The target is a PqqD family chaperone of lasso peptide biosynthesis, from Actinomycetes.

Target sequence: MKQNDQTGATRFSRASTEYGDVVLDEKKGKYWHLNETATLVLTIFQQGGNHESAVSKLVAEYNVDAATAQVDVTVLYDQLQKVGLI

Starting nanobody, numbered sequentially along the chain: QVQLQESGGGLVQAGGSLRLSCAASGSGLSIKAAGWYRQAPGKQRELVAHSFSSGGILYADSVKGRFTISRDNAKNTVYLQMNSLKPEDTAVYYCNAYITIGKGPIYDYWGQGTQVTVSS

This is the structural model for those sequences.
């Protein structure tokens, strides 16, 4: 299990295993299972990145077209906010 | 003009399975992302699972390994396969989808909900 520091000091912890990614909200005591694509976007926003940075990273790492990436980043941002991960 | 209709809910014994469907109707629509929420009596609506066009997926811990979200773009339908159901899964399940019509802007839409009741 791999531990990573998250933006905001100690609020969020991530465990990356051979078989999945888990993000713990240490304040609420809830955790979420994200695949690698969703985790990439979460990481960028938790580190203070913007929508443009997240889109560029998706396009570069997952070979998706920019229009698809723009939509997904917009929707991911909305959902991650609603669940409190950003 | 866009409408989301959930189906597949009902009464099932603990340990059983259900498959929820959410069909989007309307001309020229394209589902870009979709997910499922649930709300049990006296509780807040909670996200269950969400999928995205670039392949992103998110699950609540309480359903990971038991529920699978999927989508059939040709049918404009989103699915939630629910296995190993528990009484605590009892809730109204809502579909939420982000949709474009033609080259227009993206909006999200909600279904009316479908009741899932898991008896012990």
């Amino acid at each position: 299990m791999k531990q990573n520091d998250q933006t905001g000091a100690t609020r969020f912890s991530r465990a990356s295993t051979e078989y999945g990614d888990v993000v713990l909200d240490e304040k609420k005591g809830k955790y979420w299972h994200l695949n690698e694509t969703a985790t990439l976007v979460l990481t960028i926003f938790q580190q203070g990145g913007n929508h443009e940075s997240a889109v560029s990273k998706l396009v570069a790492e997952y070979n998706v077209d920019a229009a698809t990436a723009q939509v997904d980043v917009t929707v991911l941002y909305d959902q991650l906010q609603k669940v409190g991960l950003i | 003009q866009v409408q989301l209709q959930e189906s597949g809910g009902g009464l099932v014994q603990a340990g059983g399975s259900l498959r929820l469907s959410c069909a989007a109707s309307g001309s020229g629509l394209s589902i870009k992302a979709a997910g499922w929420y649930r709300q049990a009596p006296g509780k807040q609506r909670e996200l269950v699972a969400h999928s995205f066009s670039s392949g992103g997926i998110l699950y609540a811990d309480s359903v990971k390994g038991r529920f699978t979200i999927s989508r059939d773009n040709a049918k404009n339908t989103v699915y939630l396969q629910m296995n190993s159901l528990k009484p605590e899964d009892t809730a109204v399940y809502y579909c939420n989808a982000y949709i474009t019509i033609g080259k227009g802007p993206i909006y999200d839409y909600w279904g009316q909900g479908t009741q899932v009741t898991v008896s012990s």

All structures here are computed rather than measured, so read every effect on binding as a prediction.

Trial 1 changes Phe52 to Thr and Gly56 to Ala, both in the binder's CDR2, and is predicted to strengthen binding greatly. Phe52 lies across the target's helical residues Val75, Leu76 and Gln79, whereas the smaller Thr keeps Leu76 and hydrogen-bonds to target Asp72. Ala56 settles against target Thr37, Ala38 and Leu76, where glycine only grazed the surface. In CDR3, Tyr98 gains a hydrogen bond and Asp108 a salt bridge to target Lys82. Redistributing bulk probably seats the loop better, though neither mutation can be credited alone. This design becomes the incumbent.

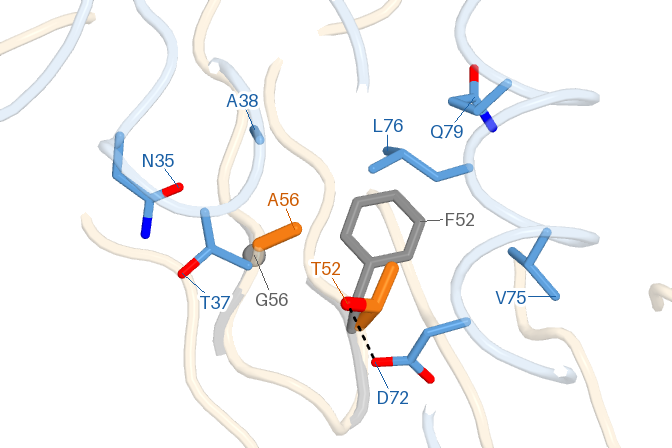
Phe52 to Thr and Gly56 to Ala, with old side chains in gray, new ones in orange, and target residues including Thr37, Asp72 and Leu76 in blue. In every panel, a dashed line is a polar contact in that particular model; the text follows the consensus of the predictions, so the two can differ.

Trial 2, Thr52 to Ser with Ser54 to Glu, is predicted to bind more weakly than the incumbent. Ser52 hardly reaches target Asp72, and binder Ser53 loses its backbone hydrogen bond to that residue. Glu54 adds contact with target Thr68 but brings a negative charge close to Asp72, so repulsion is a likely cost. The incumbent stays.

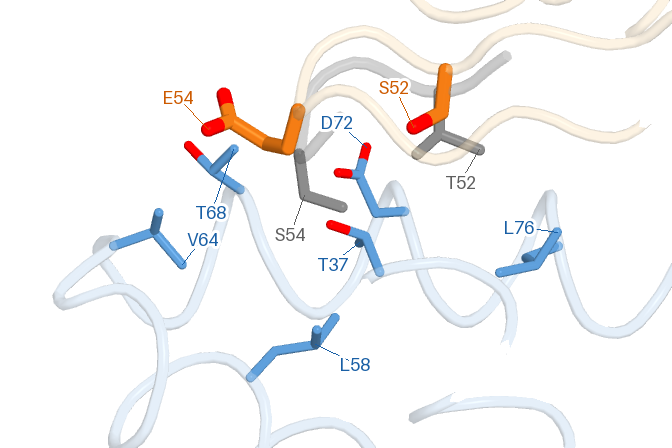
Ser54 to Glu and Thr52 to Ser, near target Val64, Thr68 and Asp72.

In trial 3, Thr52 to Tyr and Leu58 to Ile are predicted to impair binding severely. Tyrosine lies where phenylalanine did, giving up the hydrogen bond to target Asp72, and the CDR3 links to target Lys82 disappear. Further along CDR2, Ile58 keeps target Leu34 but leaves Trp32. The reversal of earlier gains points toward the aromatic ring, although the pair does not isolate it. Neither mutation is kept.

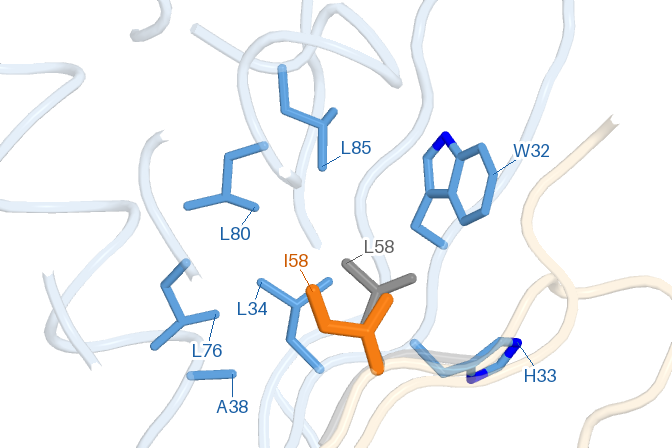
Leu58 to Ile, among target Trp32, Leu34, Leu76 and Leu80.

Trial 4 combines Thr52 to Ser with Ser54 to Ala and is predicted to leave binding about the same. This time Ser52 holds the hydrogen bond to target Asp72. Ala54 loses its side-chain bond to that aspartate but keeps the backbone one, and binder His50 gains a hydrogen bond to target Gln79. The hydroxyl at 54 thus looks dispensable here, and glutamate becomes the likelier culprit in trial 2. The incumbent is retained.

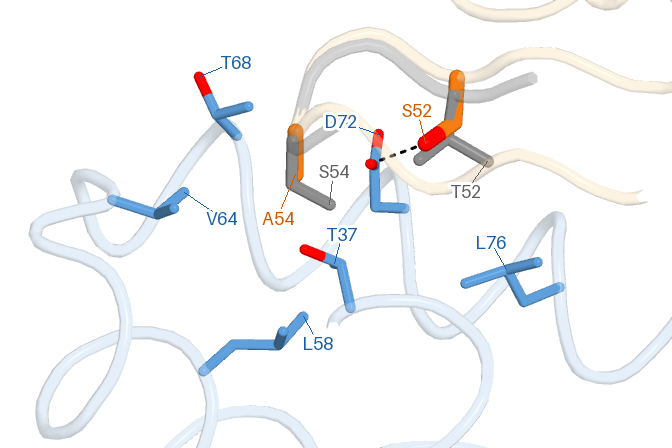
Ser54 to Ala and Thr52 to Ser, beside target Val64, Asp72 and Leu76.

Trial 5 introduces Lys32 to Ala, Gly55 to Gln, Leu58 to His and Asn96 to Lys, and the variant is predicted to bind far worse. In the incumbent, Lys32 of CDR1 touches target Val71, the Gly55 backbone bonds to target Asn35, Leu58 rests on target Trp32 and Leu34, and Asn96 of CDR3 brushes target Gln79. The variant cannot be placed reliably, so there are no new contacts to read. A polar histidine may suit the hydrophobic surroundings of position 58 poorly, but any of the mutations could be responsible, and all are dropped.

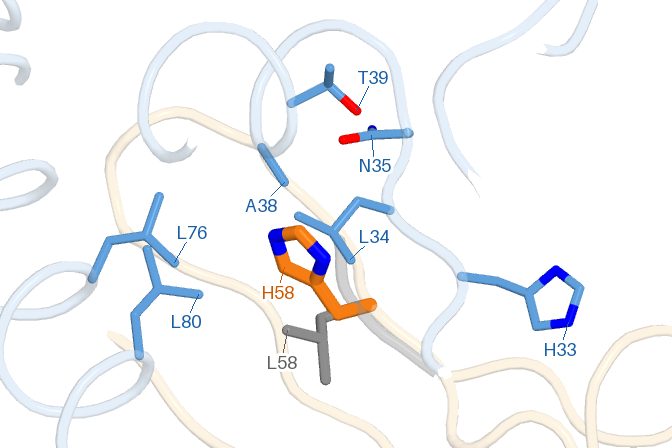
Leu58 to His, overlaid on the incumbent's pose near target Leu34, Ala38 and Leu80.

With Leu58 to Met and Ile106 to Leu, trial 6 is predicted to bind more tightly. Met58 trades target Trp32 for Leu80 while keeping Leu34, so it spans from the target's strand to its helix. In CDR3, Leu106 rests against target Val71, which isoleucine only skimmed. Better hydrophobic packing at either site may outweigh the loss of Tyr98's hydrogen bond to target Lys82. Both mutations enter the incumbent.

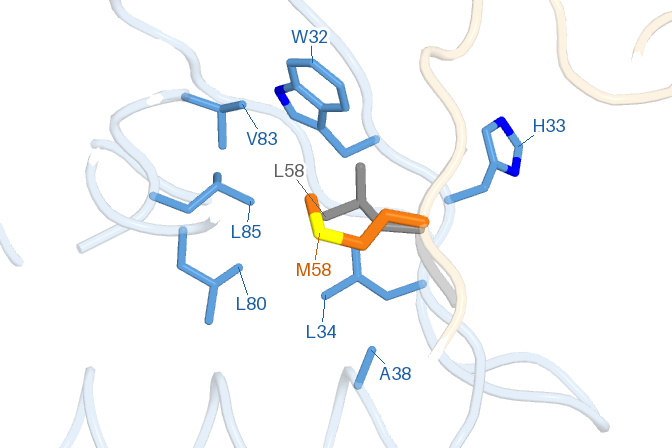
Leu58 to Met, with target Trp32, Leu34 and Leu80.

Trial 7 changes only Met58 to Ile and is predicted to improve binding. Both side chains touch target Leu34 and Leu80, so the contacts do not explain the gain; perhaps the stiffer, branched isoleucine gives up less freedom on binding. The result also supports blaming Tyr52 in trial 3. Ile58 is carried forward.

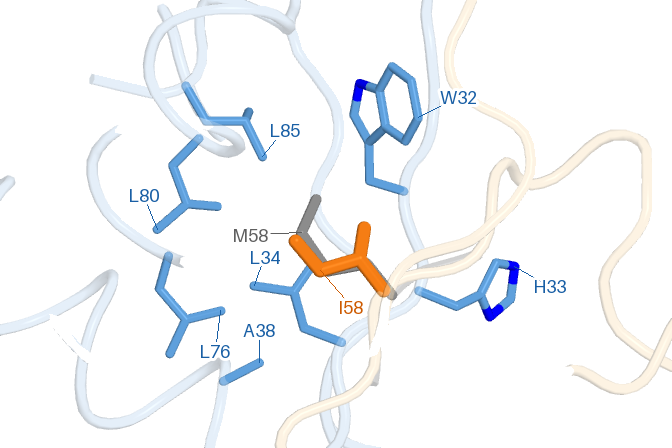
Met58 to Ile, surrounded by target Leu34, Leu76, Leu80 and Leu85.

Tyr59 to Arg and Tyr98 to Ile, in trial 8, are predicted to diminish binding sharply. The incumbent's Tyr59, in CDR2, pairs backbone to backbone with target His33, while Tyr98 lies on target Val75 and hydrogen-bonds to Asp78 and Gln79. No trustworthy complex emerges for the variant. Isoleucine could not make those side-chain bonds, which is a plausible cost, but the arginine may contribute too. The incumbent stands.

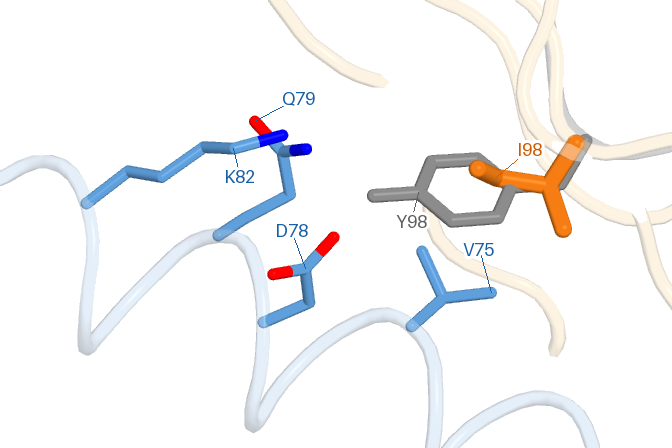
Tyr98 to Ile, superimposed on the incumbent's pose beside target Val75, Asp78, Gln79 and Lys82.

Trial 9 alters CDR2 with His50 to Phe, Thr52 to Arg, Ile57 to Thr and Tyr59 to Asn, and is predicted to weaken binding greatly. The original residues contact the target's helix at Gln79 and Asp72, and its backbone at Asn35 and His33. How the variant would sit is uncertain. Arginine seems hard to fit into threonine's space, but the effects cannot be separated, and the set is discarded.

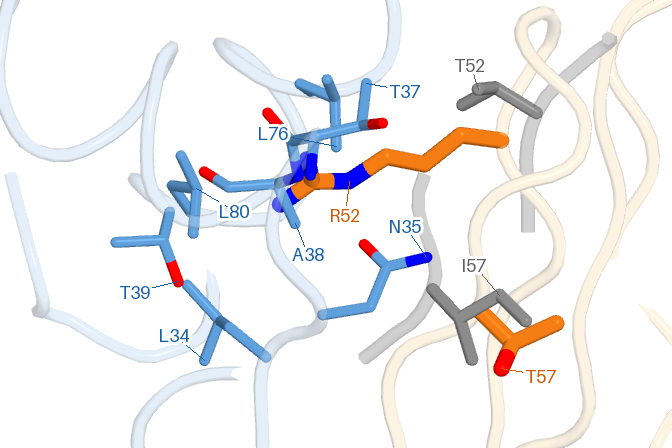
Thr52 to Arg and Ile57 to Thr, laid onto the incumbent's pose near target Asn35, Ala38 and Leu76.

The trial 10 variant, Ser53 to Asn with Ala56 to Pro, is predicted to bind much more weakly. In the incumbent, the Ser53 backbone bonds to target Asp72, and Ala56 nestles against target Thr37, Ala38 and Leu76. Proline restricts the backbone and removes an amide hydrogen, so it could distort this turn, but without a dependable model of the complex that remains conjecture. Neither mutation survives.

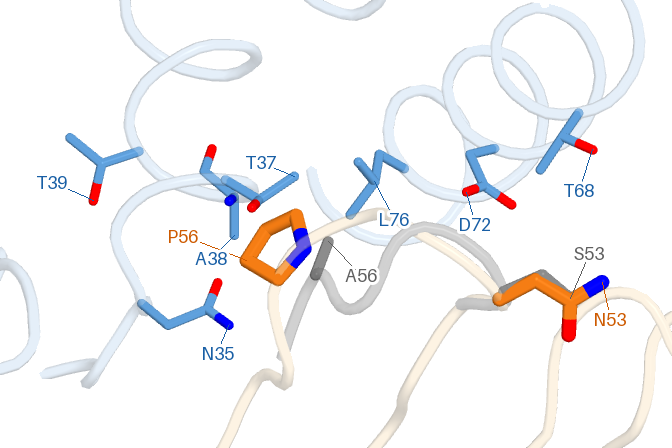
Ala56 to Pro and Ser53 to Asn, overlaid on the incumbent's pose with target Thr37, Ala38 and Asp72.

In trial 11, Ser54 to Thr and Tyr59 to Leu are predicted to make little difference to binding. Thr54 reproduces serine's hydrogen bonds to target Asp72, Leu59 preserves the backbone pairing with target His33, and binder Ile58 picks up target Leu76. Position 59 appears to work through its main chain, with little need for the ring. The incumbent is unchanged.

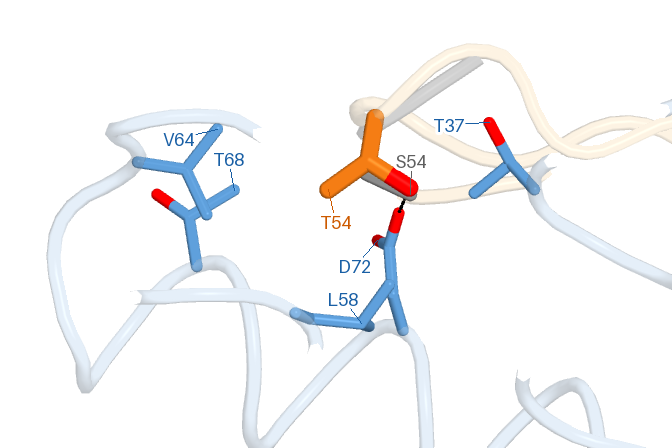
Ser54 to Thr, next to target Val64, Thr68 and Asp72.

Trial 12 takes Ser54 to Val and Ala56 to Thr, a pair predicted to impair binding heavily. Val54 reaches target Thr68 but has no hydroxyl for Asp72. Thr56 retains alanine's contacts and adds a backbone bond to target Thr37, yet binder Thr52 comes off target Leu76 and framework Tyr37 stops packing against target Gln79. Since alanine and threonine were both tolerated at 54, crowding at 56 is a reasonable suspect, though an unproven one. Both mutations are set aside.

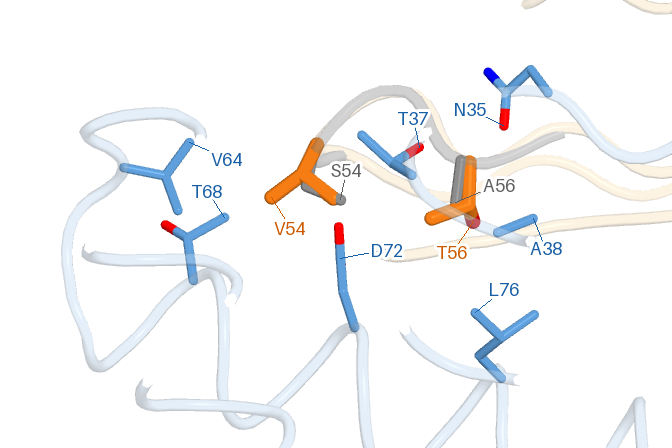
Ser54 to Val and Ala56 to Thr, with target Thr37, Thr68, Asp72 and Leu76.

Trial 13 brings Ile57 to Thr, Lys103 to Asp, Tyr107 to Arg and Asp108 to Glu, which together are predicted to boost binding. Thr57 keeps the backbone bonds to target Asn35 and replaces nonpolar contact with a side-chain hydrogen bond, a natural match for an amide. Binder Ala56 gains a backbone bond to target Thr37. In CDR3, the longer Glu108 forms a salt bridge with target Lys82, though it remains near the like charge of target Asp78. Positions 103 and 107 make no lasting contact before or after. The new polar bonds probably account for the gain, but no mutation is isolated. All four join the incumbent.

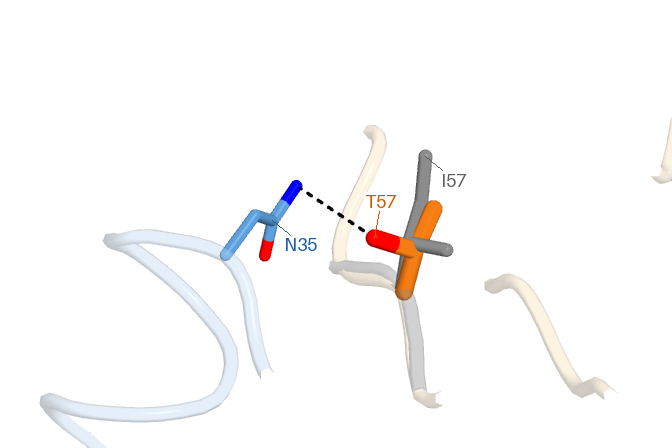
Ile57 to Thr, beside target Asn35.

Trial 14 restores two starting residues, Thr52 to Phe and Ile58 to Leu, and is predicted to bind worse. Phe52 extends to target Gln79 but cannot hydrogen-bond to Asp72, and Leu58 returns from target Leu80 to Trp32. Binder Ala56 also loses its bond to target Thr37 and its contact with Leu76, as though the ring were propping the loop away. The incumbent holds.

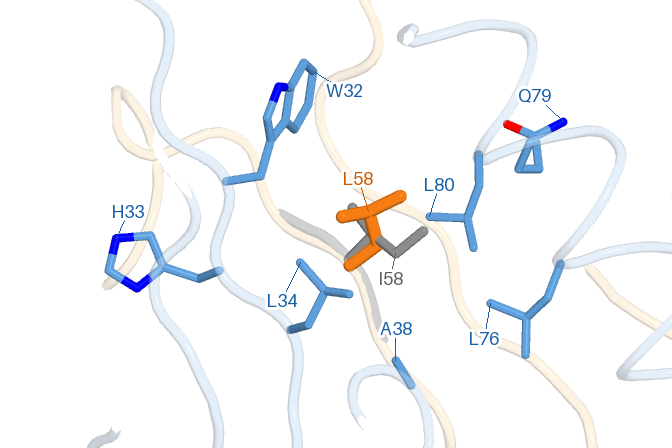
Ile58 to Leu, among target Trp32, Leu34 and Leu80.

His50 to Gln, alone in trial 15, is predicted to weaken binding. Glutamine stays against target Gln79 and even adds a hydrogen bond to it, but binder Ala56 loses its backbone bond to target Thr37. Histidine may help position CDR2, so that an extra local bond does not repay its removal. His50 is kept.

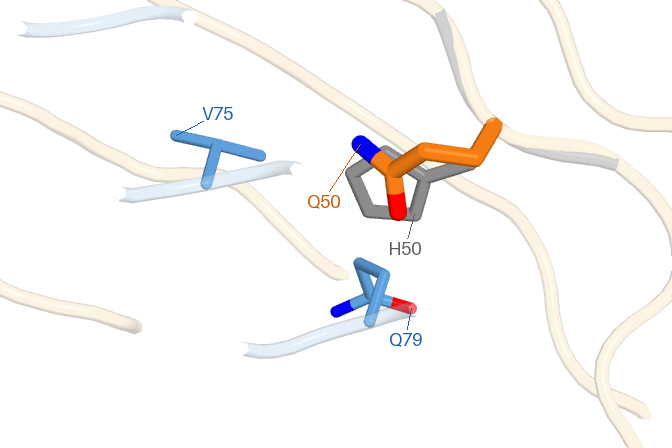
His50 to Gln, near target Val75 and Gln79.

Trial 16 combines Thr52 to Val, Ser53 to Asp, Thr57 to Ser and Tyr98 to Arg, and is predicted to diminish binding greatly. Val52 packs like threonine but lacks its hydrogen bond to target Asp72, and Asp53 keeps its backbone bond there. Ser57 loses the side-chain bond to target Asn35. Arg98 forms a salt bridge with target Asp78, but abandons Gln79 and approaches the positive Lys82. Binder Leu47 replaces Tyr37 in packing against target Gln79, and Ala56 loses its bond to target Thr37. The accumulated loss of hydrogen bonds is a plausible cause, and the variant is rejected.

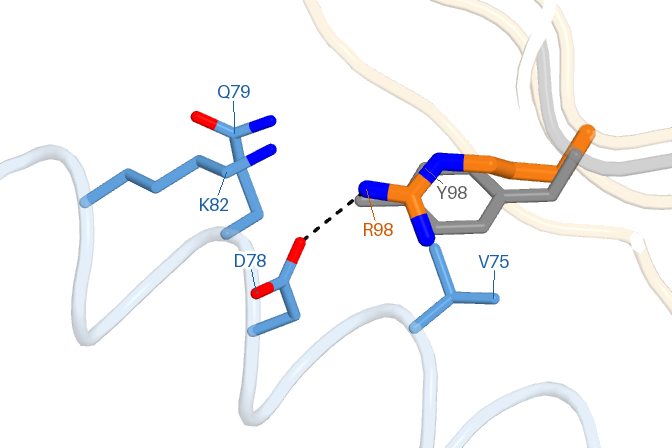
Tyr98 to Arg, with target Val75, Asp78, Gln79 and Lys82.

The best design overall comes from trial 13. It differs from the start by Thr52, Ala56, Thr57, Ile58, Asp103, Leu106, Arg107 and Glu108, and is predicted to bind far more tightly, through a confidently modeled interface.

Final sequence: QVQLQESGGGLVQAGGSLRLSCAASGSGLSIKAAGWYRQAPGKQRELVAHSTSSGATIYADSVKGRFTISRDNAKNTVYLQMNSLKPEDTAVYYCNAYITIGDGPLREYWGQGTQVTVSS

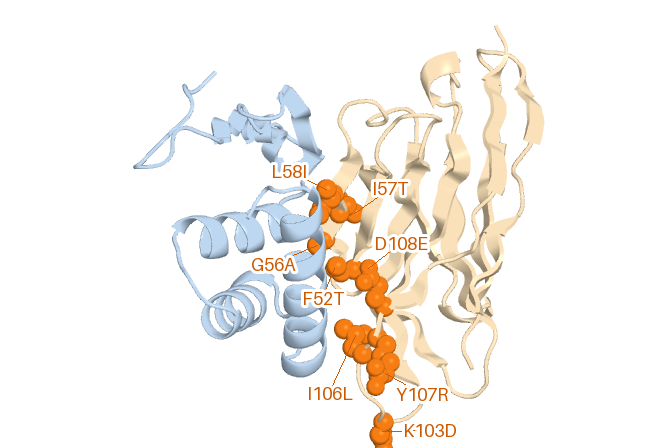
The whole final complex, with the target in pale blue, the binder in pale orange and side chains that differ from the start as orange spheres.

The predictions favor a binder whose CDR2 fits closely between the target's strand and helices. Binder Thr57, Tyr59 and Asp61 pair by backbone with target Asn35, His33 and Tyr31, while framework Leu47 and Ala60 cover target Trp32. Position 52 does best with a small hydroxyl side chain for target Asp72, and 54 with a small uncharged one. The favored combination continues with alanine at 56, threonine at 57 and, on the most direct evidence, isoleucine at 58 against target Leu34 and Leu80. Along the target's helix, it has Tyr37, His50 and Tyr98 around target Gln79, leucine at 106 on target Val71, and glutamate at 108 reaching target Lys82.

The predictions disfavor glutamine at binder position 50. With the caution that the rest were tested only in combination, they also argue against aromatic or long side chains at 52, an acid at 54, anything larger than alanine at 56, a polar residue at 58, and replacing Tyr98.